# Side-chain substitutions in a nanobody against a DUF6514 family protein

The target is a DUF6514 family protein from Eubacteriales: MIRYRAEKRTFQAENATPYESYCLSCERNGTLILQIADLSFSGPSVEQLAEQCNRLGLSPLHLRDVAEDFLAQGLSDGTPL

The starting binder is a nanobody, numbered sequentially like the target: QVQLVESGGGSVQAGGSLRLSCAASGNTDSIDDMGWFRQGPGKEREGVASIDIDDGSTYYTDSVKGRFTISQDNAKNTIYLQMNSLKPEDTAMYFCAGMVYDPGPGNYDNAETYWGRGTQVTVSS

Modelled complex:
């Protein structure tokens, strides 16, 4: 069973201040199989995207295309569709 | 390694039907999902349909729902795309894709996607 969820992670480049950002995680039978990391600082936006992916029954084959569309349309800043 | 070979493309009049096939070979027991993408003239590649090999769950993009049907024959390691009510807008190179998941500790990108060479579908008015 494929499930999508928003996940907050801490990121840090060498010699930089750590920061938090939200990722879109894809799980199959409870096992993480893919993640689009560092997708948005807006938790609600990534949560909304995850809910949409679950409602559509999105296949992991299309996950990267969906994430690219999300970024290209400015949805990463919390703007509703 | 996995190889994917598409067939069944061709030319058809609008309103017609075609059936695409994609045969998988190599390490096929490891394939978890298979599907179809297409790329029309001057356009980016887009997803069309996919099927979970284990449980048969399907996904369709909105533009093909009700017209296209994805199916599988596991004995032949083959998926099909039945395309009905074809429109000129469906003209594209159609690519088969397969995804293999290999989860490991601390790894966030555990999937590999394999692509076929594509088969041309042309729908004329």
């Amino acid at each position: 069973m494929i499930r999508y969820r928003a996940e907050k992670r801490t990121f840090q480049a060498e010699n930089a201040t750590p920061y938090e950002s939200y990722c879109l995680s894809c799980e199959r039978n409870g096992t993480l199989i893919l993640q689009i990391a560092d997708l948005s600082f807006s938790g609600p936006s990534v949560e909304q995207l995850a809910e949409q992916c679950n409602r559509l029954g999105l296949s992991p084959l299309h996950l990267r295309d969906v994430a690219e569309d999300f970024l290209a349309q400015g949805l990463s800043d919390g703007t509703p569709l | 390694q996995v190889q994917l070979v598409e067939s069944g493309g061709g030319s058809v009049q609008a309103g017609g039907s075609l059936r695409l096939s994609c045969a998988a070979s190599g390490n096929t027991d490891s394939i978890d999902d298979m599907g179809w993408f297409r790329q029309g003239p001057g356009k980016e590649r887009e997803g069309v349909a996919s099927i979970d090999i284990d449980d048969g769950s399907t996904y369709y993009t909105d533009s093909v729902k009700g017209r296209f049907t994805i199916s599988q024959d596991n004995a032949k390691n083959t998926i099909y795309l039945q395309m009905n009510s074809l429109k000129p807008e469906d003209t594209a190179m159609y690519f088969c894709a397969g995804m293999v998941y290999d989860p490991g500790p601390g790894n966030y990108d555990n999937a590999e996607t394999y692509w076929g060479r594509g088969t041309q579908v042309t729908v004329s008015s």

All structures and outcomes here are model predictions, and none has been checked by experiment.

## CDR1 and CDR3

The first variant has tryptophan in place of the binder's Gly35 (CDR1), with proline for Tyr101 and tryptophan for Thr113 (both CDR3). My read is a probable loss in affinity against the starting design, our initial reference. Neither binder can be placed reliably on the target, so contacts cannot explain the difference.

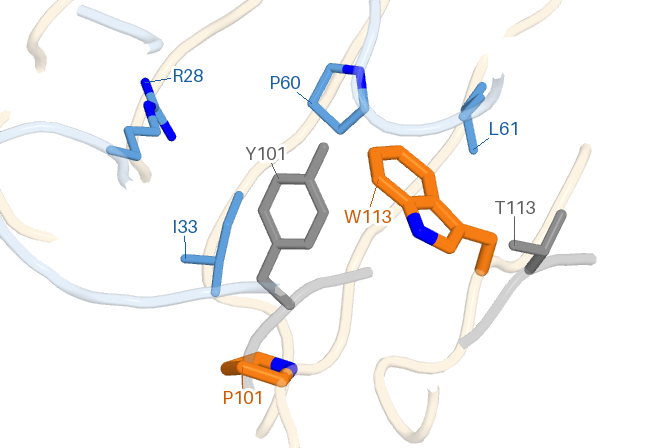
Proline for Tyr101 and tryptophan for Thr113 near target Arg28, Ile33, Pro60 and Leu61, with old side chains gray, new ones orange and target residues blue. Each close-up shows one of several predicted models, with close polar atoms joined by dashes; only those that persist from model to model count as bonds in the text.

Bearing methionine in place of Tyr101 alone, the binder is predicted to bind less strongly. A flexible side chain replaces an aromatic ring, but the binding geometry remains uncertain and offers no explanation.

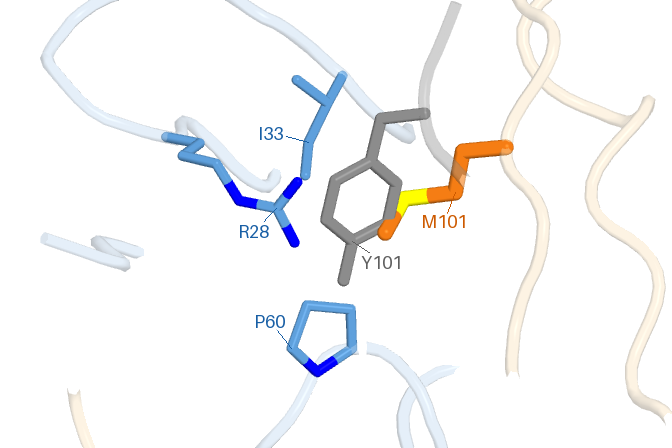
Methionine for Tyr101, with target Arg28, Ile33 and Pro60.

In the variant with tyrosine in place of CDR1's Asp33, the modelled bond with the target is far stronger. A well-defined complex appears, with the new ring against target Pro60. Aromatic faces stack well on proline, whereas aspartate is costly to bury against a nonpolar surface, which probably explains the gain. This variant becomes the reference.

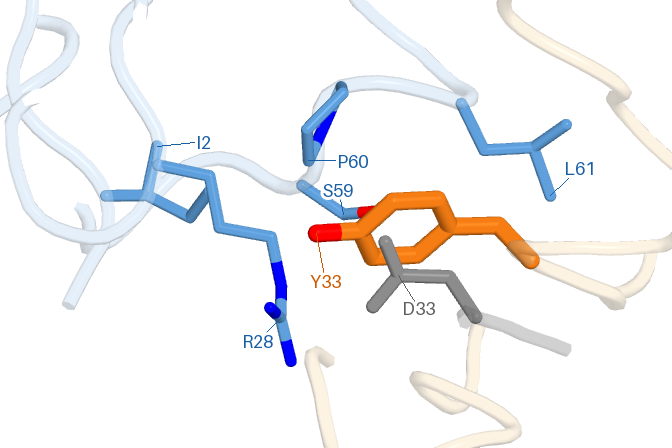
Tyrosine for Asp33, with target Arg28, Ser59, Pro60 and Leu61.

## CDR2 and the middle of CDR3

Next come glycine in place of Ser50 (CDR2), tryptophan for Tyr101 and tyrosine for Asp109 (CDR3). The likely result is a large loss in affinity, and the complex is no longer well defined. In the reference, Ser50 hydrogen-bonds to target Ser59 and lies against Leu61 and His62, Tyr101 rests on target Ile33, and Asp109 grazes target Gln35 and Arg64. Glycine cannot supply that side-chain hydrogen bond, but either larger ring could also be responsible.

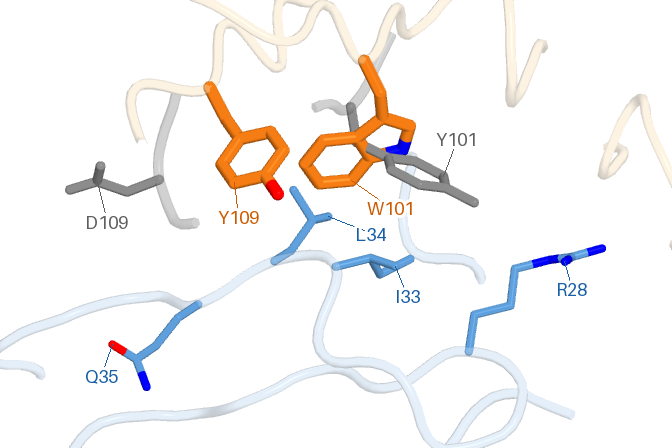
Tryptophan for Tyr101 and tyrosine for Asp109, overlaid on the reference pose, with target Arg28, Ile33, Leu34 and Gln35.

With valine in place of Gly106 and tyrosine in place of Asn107, the binder is expected to bind much less strongly. Neither original CDR3 residue holds a lasting contact. The valine only brushes target Leu32 and the tyrosine target Gln35, while the binder's Tyr108 loses its packing against Leu32. The loop seems to trade an established contact for marginal ones.

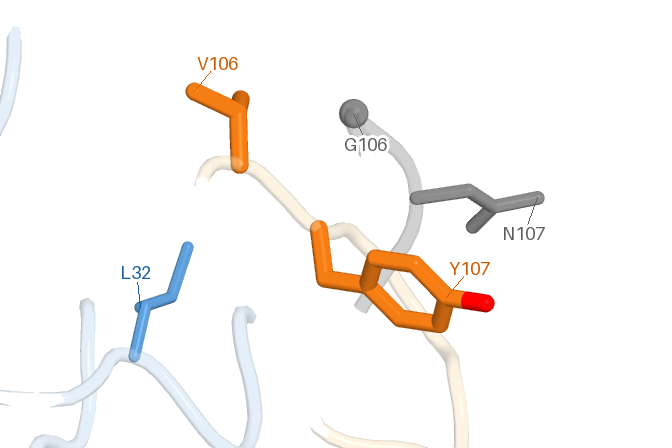
Valine for Gly106 and tyrosine for Asn107, with target Leu32.

A variant combining threonine in place of Ser50 with tryptophan for Met99 and valine for Tyr108 in CDR3 has a far weaker predicted bond. In the reference, Met99 fits against target Pro60 and Leu61, and Tyr108 covers target Leu32, Leu34 and Gln35. The variant has no dependable placement. Crowding at 50 or 99 and lost reach at 108 are all plausible causes.

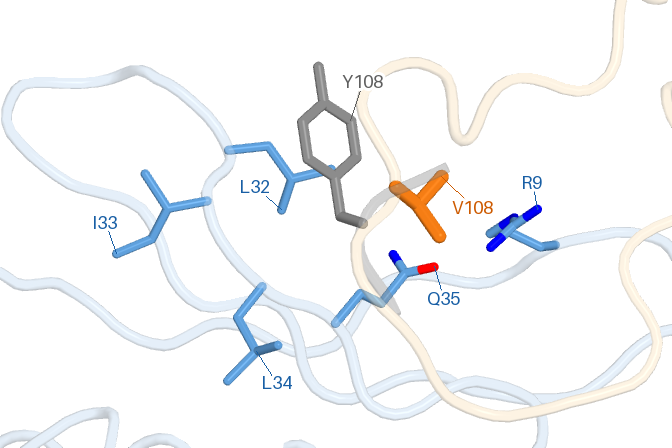
Valine for Tyr108, with target Arg9, Leu32, Ile33, Leu34 and Gln35.

For arginine in place of CDR2's Tyr59 together with aspartate in place of Tyr108, I expect a steep drop in affinity. The binder's Tyr59 lies along the target loop of Gly57, Leu58 and Ser59 and reaches His62. Both substitutions put a charge where a ring provided broad packing, which may be why the model cannot settle on a complex.

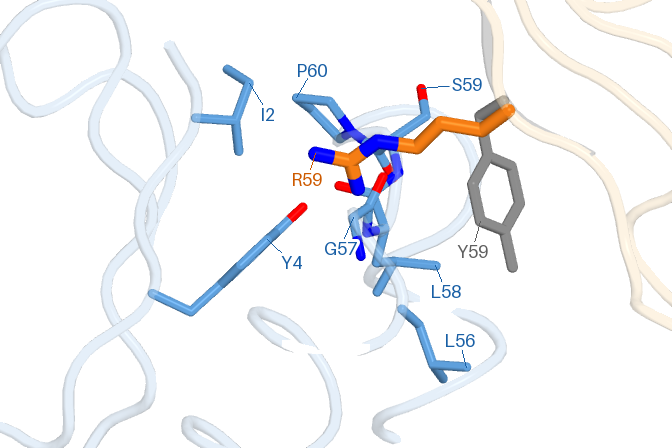
Arginine for Tyr59, overlaid on the reference pose, with target residues including Gly57, Leu58 and Ser59.

Carrying glutamate in place of Tyr33, arginine for Tyr59 and phenylalanine for Tyr101, the binder is predicted to hold the target far less tightly. Its position again becomes uncertain. The rings that met target Pro60 and the loop before it are both gone, a likelier cause than the hydroxyl removed beside target Ile33, though the effects are not separated.

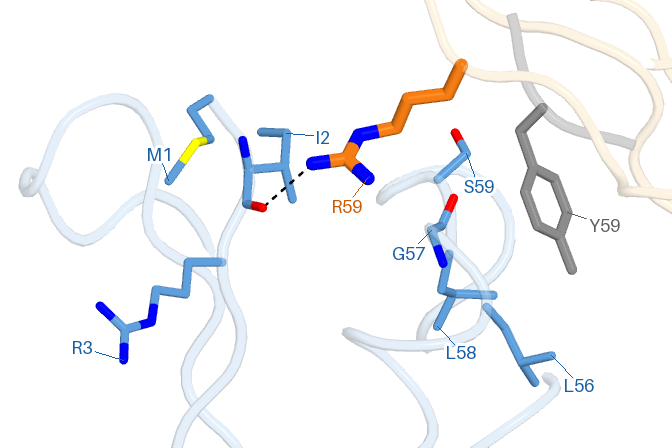
Arginine for Tyr59, with target residues including Ile2, Gly57, Leu58 and Ser59.

In the variant with phenylalanine in place of both Tyr33 and Tyr59, plus threonine for Ser50, computed binding is much weaker. These substitutions only remove two hydroxyls and add a methyl group, yet no reliable complex remains. The fit around target Ser59, Pro60 and His62 may be exacting, but we cannot tell which substitution disturbs it.

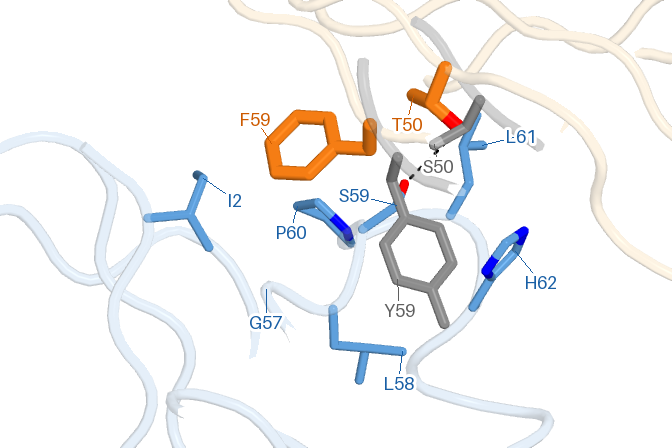
Phenylalanine for Tyr59 and threonine for Ser50, with target residues from Gly57 to His62.

## CDR3 along the target's strands and helix

Now take tyrosine in place of both Asn107 and Thr113. My read is a probable gain in affinity. Neither old side chain keeps a contact, whereas Tyr107 lies against target Arg9 and Tyr113 against target Leu61 and Arg64. The binder's Tyr101 also gains target Leu34. Aromatic rings suit both leucine and the long chain and flat charged end of arginine, so the added packing plausibly accounts for the gain. Both tyrosines join the reference.

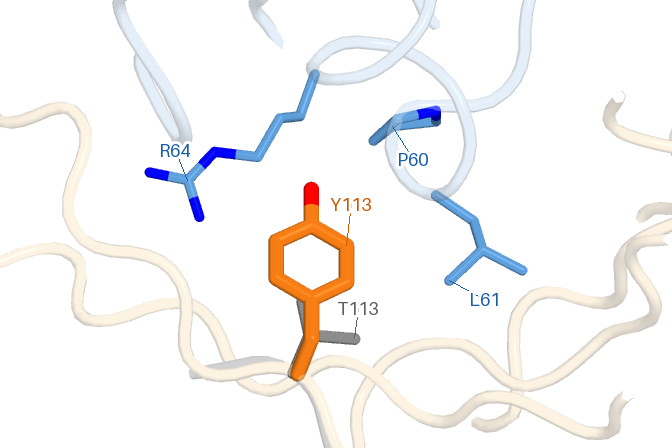
Tyrosine for Thr113, with target Pro60, Leu61 and Arg64.

Bearing serine in place of Gly98, phenylalanine for Tyr101 and glutamine for Tyr113, all in CDR3, the binder is predicted to bind less strongly. Position 98 still just brushes target Leu61. Phe101 keeps target Ile33 but loses Leu34, and Gln113 exchanges the ring's packing for a hydrogen bond to the backbone of target Leu61. The binder's Tyr108 loses contact with target Ile33 and a backbone hydrogen bond with Gln35. New packing between framework Phe37 and target Asp65 apparently does not compensate.

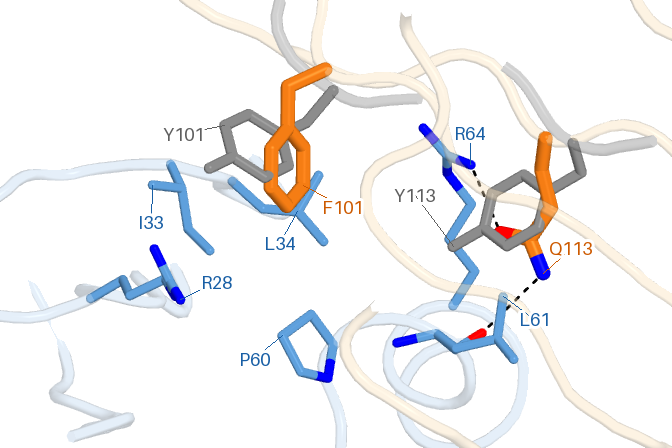
Glutamine for Tyr113 and phenylalanine for Tyr101, with target Ile33, Leu34, Leu61 and Arg64.

In the variant with tyrosine in place of Gly35, alanine for Gly98 and phenylalanine for Tyr107, the modelled bond is far weaker and the geometry unresolved. Both glycines sit at the edge of target Leu61, so there may be little room for side chains, especially a ring. A cost from removing the hydroxyl of Tyr107, beside target Arg9, cannot be excluded.

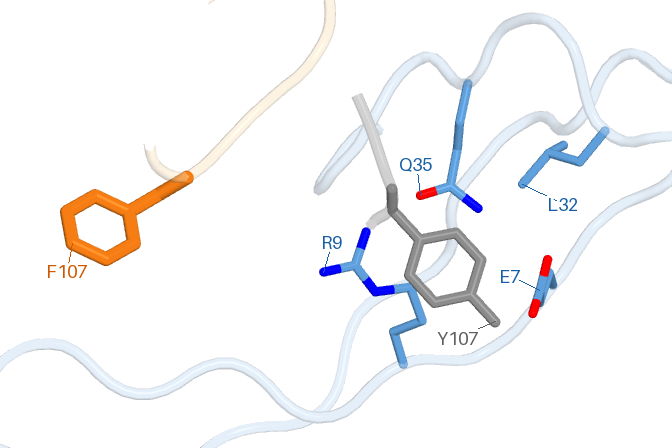
Phenylalanine for Tyr107, overlaid on the reference pose, with target Glu7, Arg9, Leu32 and Gln35.

Aspartate in place of Tyr59, on its own, probably costs a great deal of affinity. The binder no longer has a convincing placement. A short, charged side chain presumably cannot replace a ring spread over target Gly57, Leu58, Ser59 and His62, and this time the loss belongs to position 59 alone.

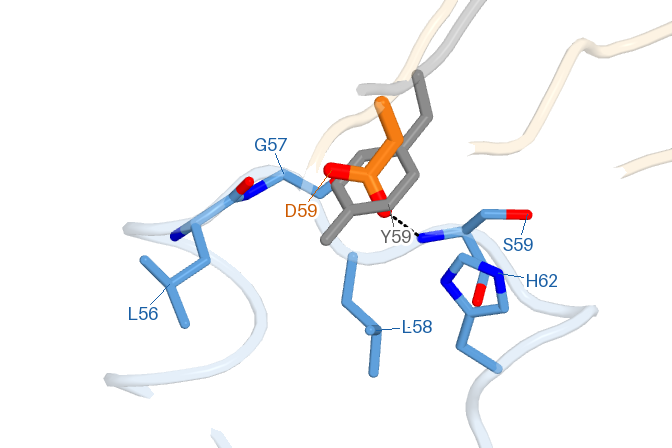
Aspartate for Tyr59, with target Leu56, Gly57, Leu58, Ser59 and His62.

With arginine in place of Tyr107, the binder is expected to bind with about the same strength. The packing against target Arg9 disappears, and the arginine finds no lasting partner. That contact therefore seems dispensable, a reminder that touching the target need not mean contributing much. The reference keeps its tyrosine.

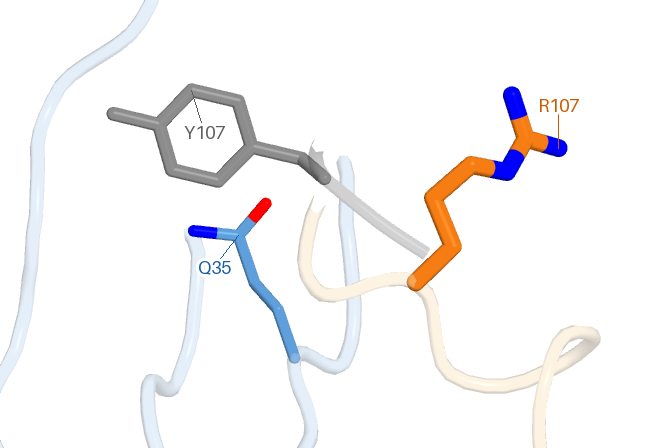
Arginine for Tyr107 near target Gln35, with the reference overlaid on the variant's pose.

In the variant with isoleucine in place of Tyr101, serine for Pro105 and valine for Gly106, the predicted bond is stronger. Ile101 retains target Ile33 and Leu34. Val106 meets target Leu32 and Leu34, where glycine had no stable contact, while position 105 stays unengaged. Elsewhere in the binder, Pro103 gains target Ile33, Asn110 hydrogen-bonds to that residue's backbone, and Asp109 forms a salt bridge with target Arg64. Tyr108 gives up target Ile33 and its backbone hydrogen bond with Gln35.

The loop appears to resettle, matching branched hydrophobic side chains to a hydrophobic strand. Val106 was also part of an earlier unfavorable pair, so its value may depend on its neighbors. All three substitutions pass into the reference.

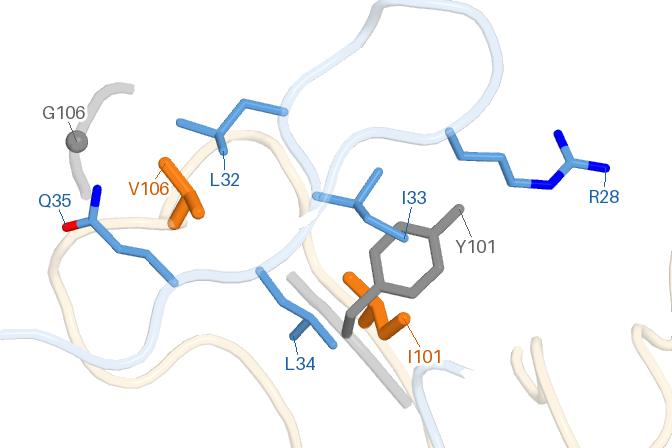
Isoleucine for Tyr101 and valine for Gly106, with target Leu32, Ile33, Leu34 and Gln35.

## Contacts around the target's Pro60, Leu34 and Arg64

For lysine in place of Tyr33, my read is a probable large loss in affinity. The complex becomes ill-defined once the ring against target Pro60 is gone. Since aspartate here also gives no clear complex, the position seems to need a flat packing surface that neither charged residue provides.

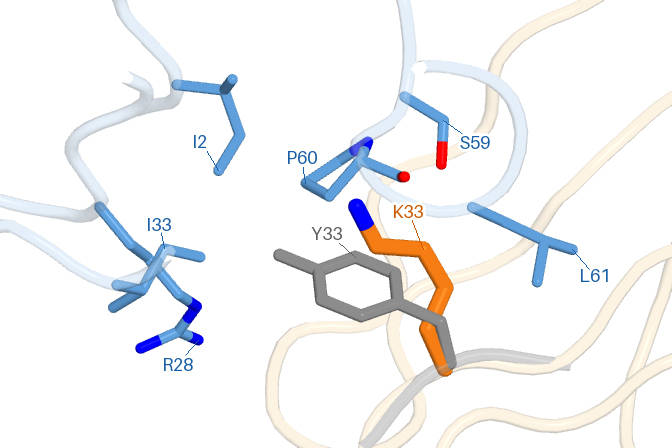
Lysine for Tyr33, overlaid on the reference pose, with target residues including Ser59, Pro60 and Leu61.

Bearing serine in place of both Val106 and Tyr113, the binder is predicted to bind far less strongly. Neither serine keeps its predecessor's contacts, with target Leu32 and Leu34 or with target Leu61 and Arg64. The binder's Met99 and Ile101 also lose Leu34, and its Asp55 loses a salt bridge with target Arg28. Phe37 gains target Asp65, and Tyr108 gains target Arg9 and a backbone hydrogen bond with Gln35, but these evidently cannot offset the lost interactions.

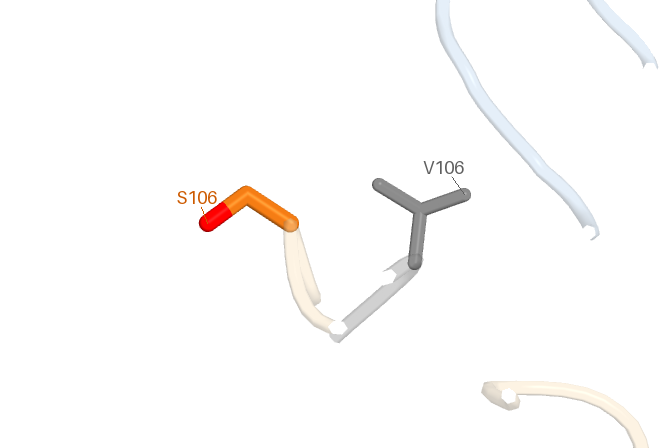
Serine for Val106, with the reference overlaid on the variant's pose and no target residue close enough to draw.

In the variant with tyrosine in place of Asp109, the computed bond is weaker. The salt bridge with target Arg64 gives way to packing against Arg64 and Ile36. The binder's Tyr33 gains target Leu61 and Asn110 gains target Leu34, while Pro103 loses target Ile33. Pairing with the arginine's charge appears to be worth more here than the extra packing.

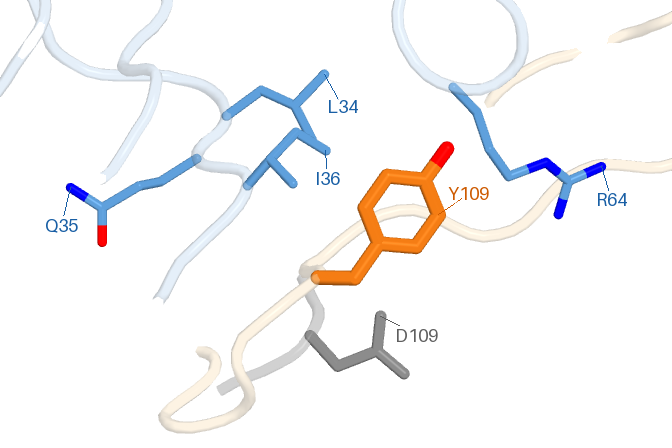
Tyrosine for Asp109, with target Leu34, Gln35, Ile36 and Arg64.

Serine in place of Tyr33, with threonine in place of Ser50, probably lowers affinity sharply. No trustworthy complex is found. Serine is too small to cover target Pro60 as the ring does, and threonine's methyl may crowd the site at target Ser59, Leu61 and His62. Every variant with Thr50 fares badly, but it is never tried alone.

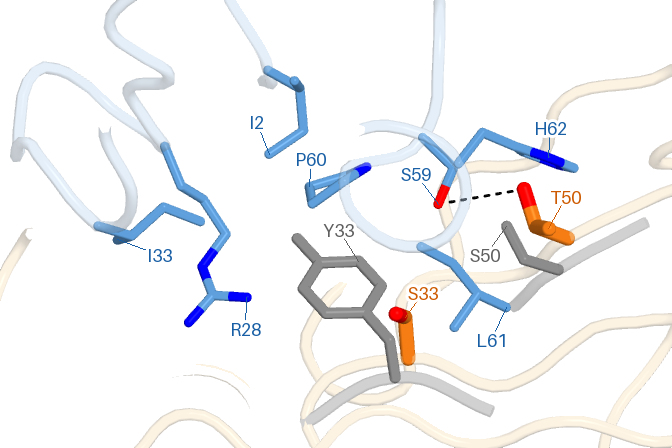
Threonine for Ser50 and serine for Tyr33, with target Ser59, Pro60, Leu61 and His62.

## The assembled interface

The best design carries Tyr33, Ile101, Ser105, Val106, Tyr107 and Tyr113. It has a confidently modelled interface and is predicted to bind far more strongly than the starting nanobody.

Its sequence is: QVQLVESGGGSVQAGGSLRLSCAASGNTDSIDYMGWFRQGPGKEREGVASIDIDDGSTYYTDSVKGRFTISQDNAKNTIYLQMNSLKPEDTAMYFCAGMVIDPGSVYYDNAEYYWGRGTQVTVSS

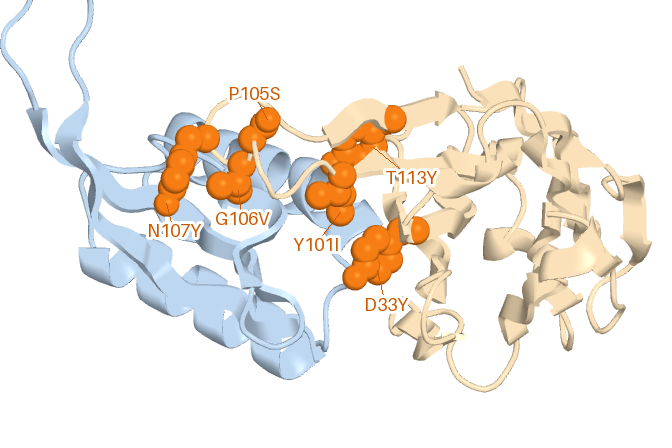
The final complex, with the target pale blue, the binder pale orange and side chains that differ from the start as orange spheres.

The predictions favor a binder that covers two largely hydrophobic patches. The first, around target Pro60 and Leu61, calls for tyrosine at binder position 33 against the proline and at 59 along the preceding loop. These have the clearest support from single substitutions. Ser50 supplies a hydrogen bond to target Ser59, while Phe37, Met99 and Tyr113 surround target Leu61. The second patch, the target strand from Leu32 to Leu34, suits compact nonpolar side chains such as Ile101, Pro103 and Val106, with Asn110 bonding to its backbone.

Around these patches the models favor complementary charges: binder Asp109 with target Arg64, Asp52 and Asp55 with target Arg28, and framework Arg45 with target Asp65. The binder's Glu44 lies near the like-charged target Asp69, a possible repulsion left unexplored. Position 107 accepts tyrosine or arginine.

The predictions argue against charged replacements for Tyr33 or Tyr59, trading Asp109 for a ring, and shrinking Val106 and Tyr113 together. With less certainty, because these substitutions only come in combinations, they also discourage altering Ser50 or enlarging Gly35 and Gly98.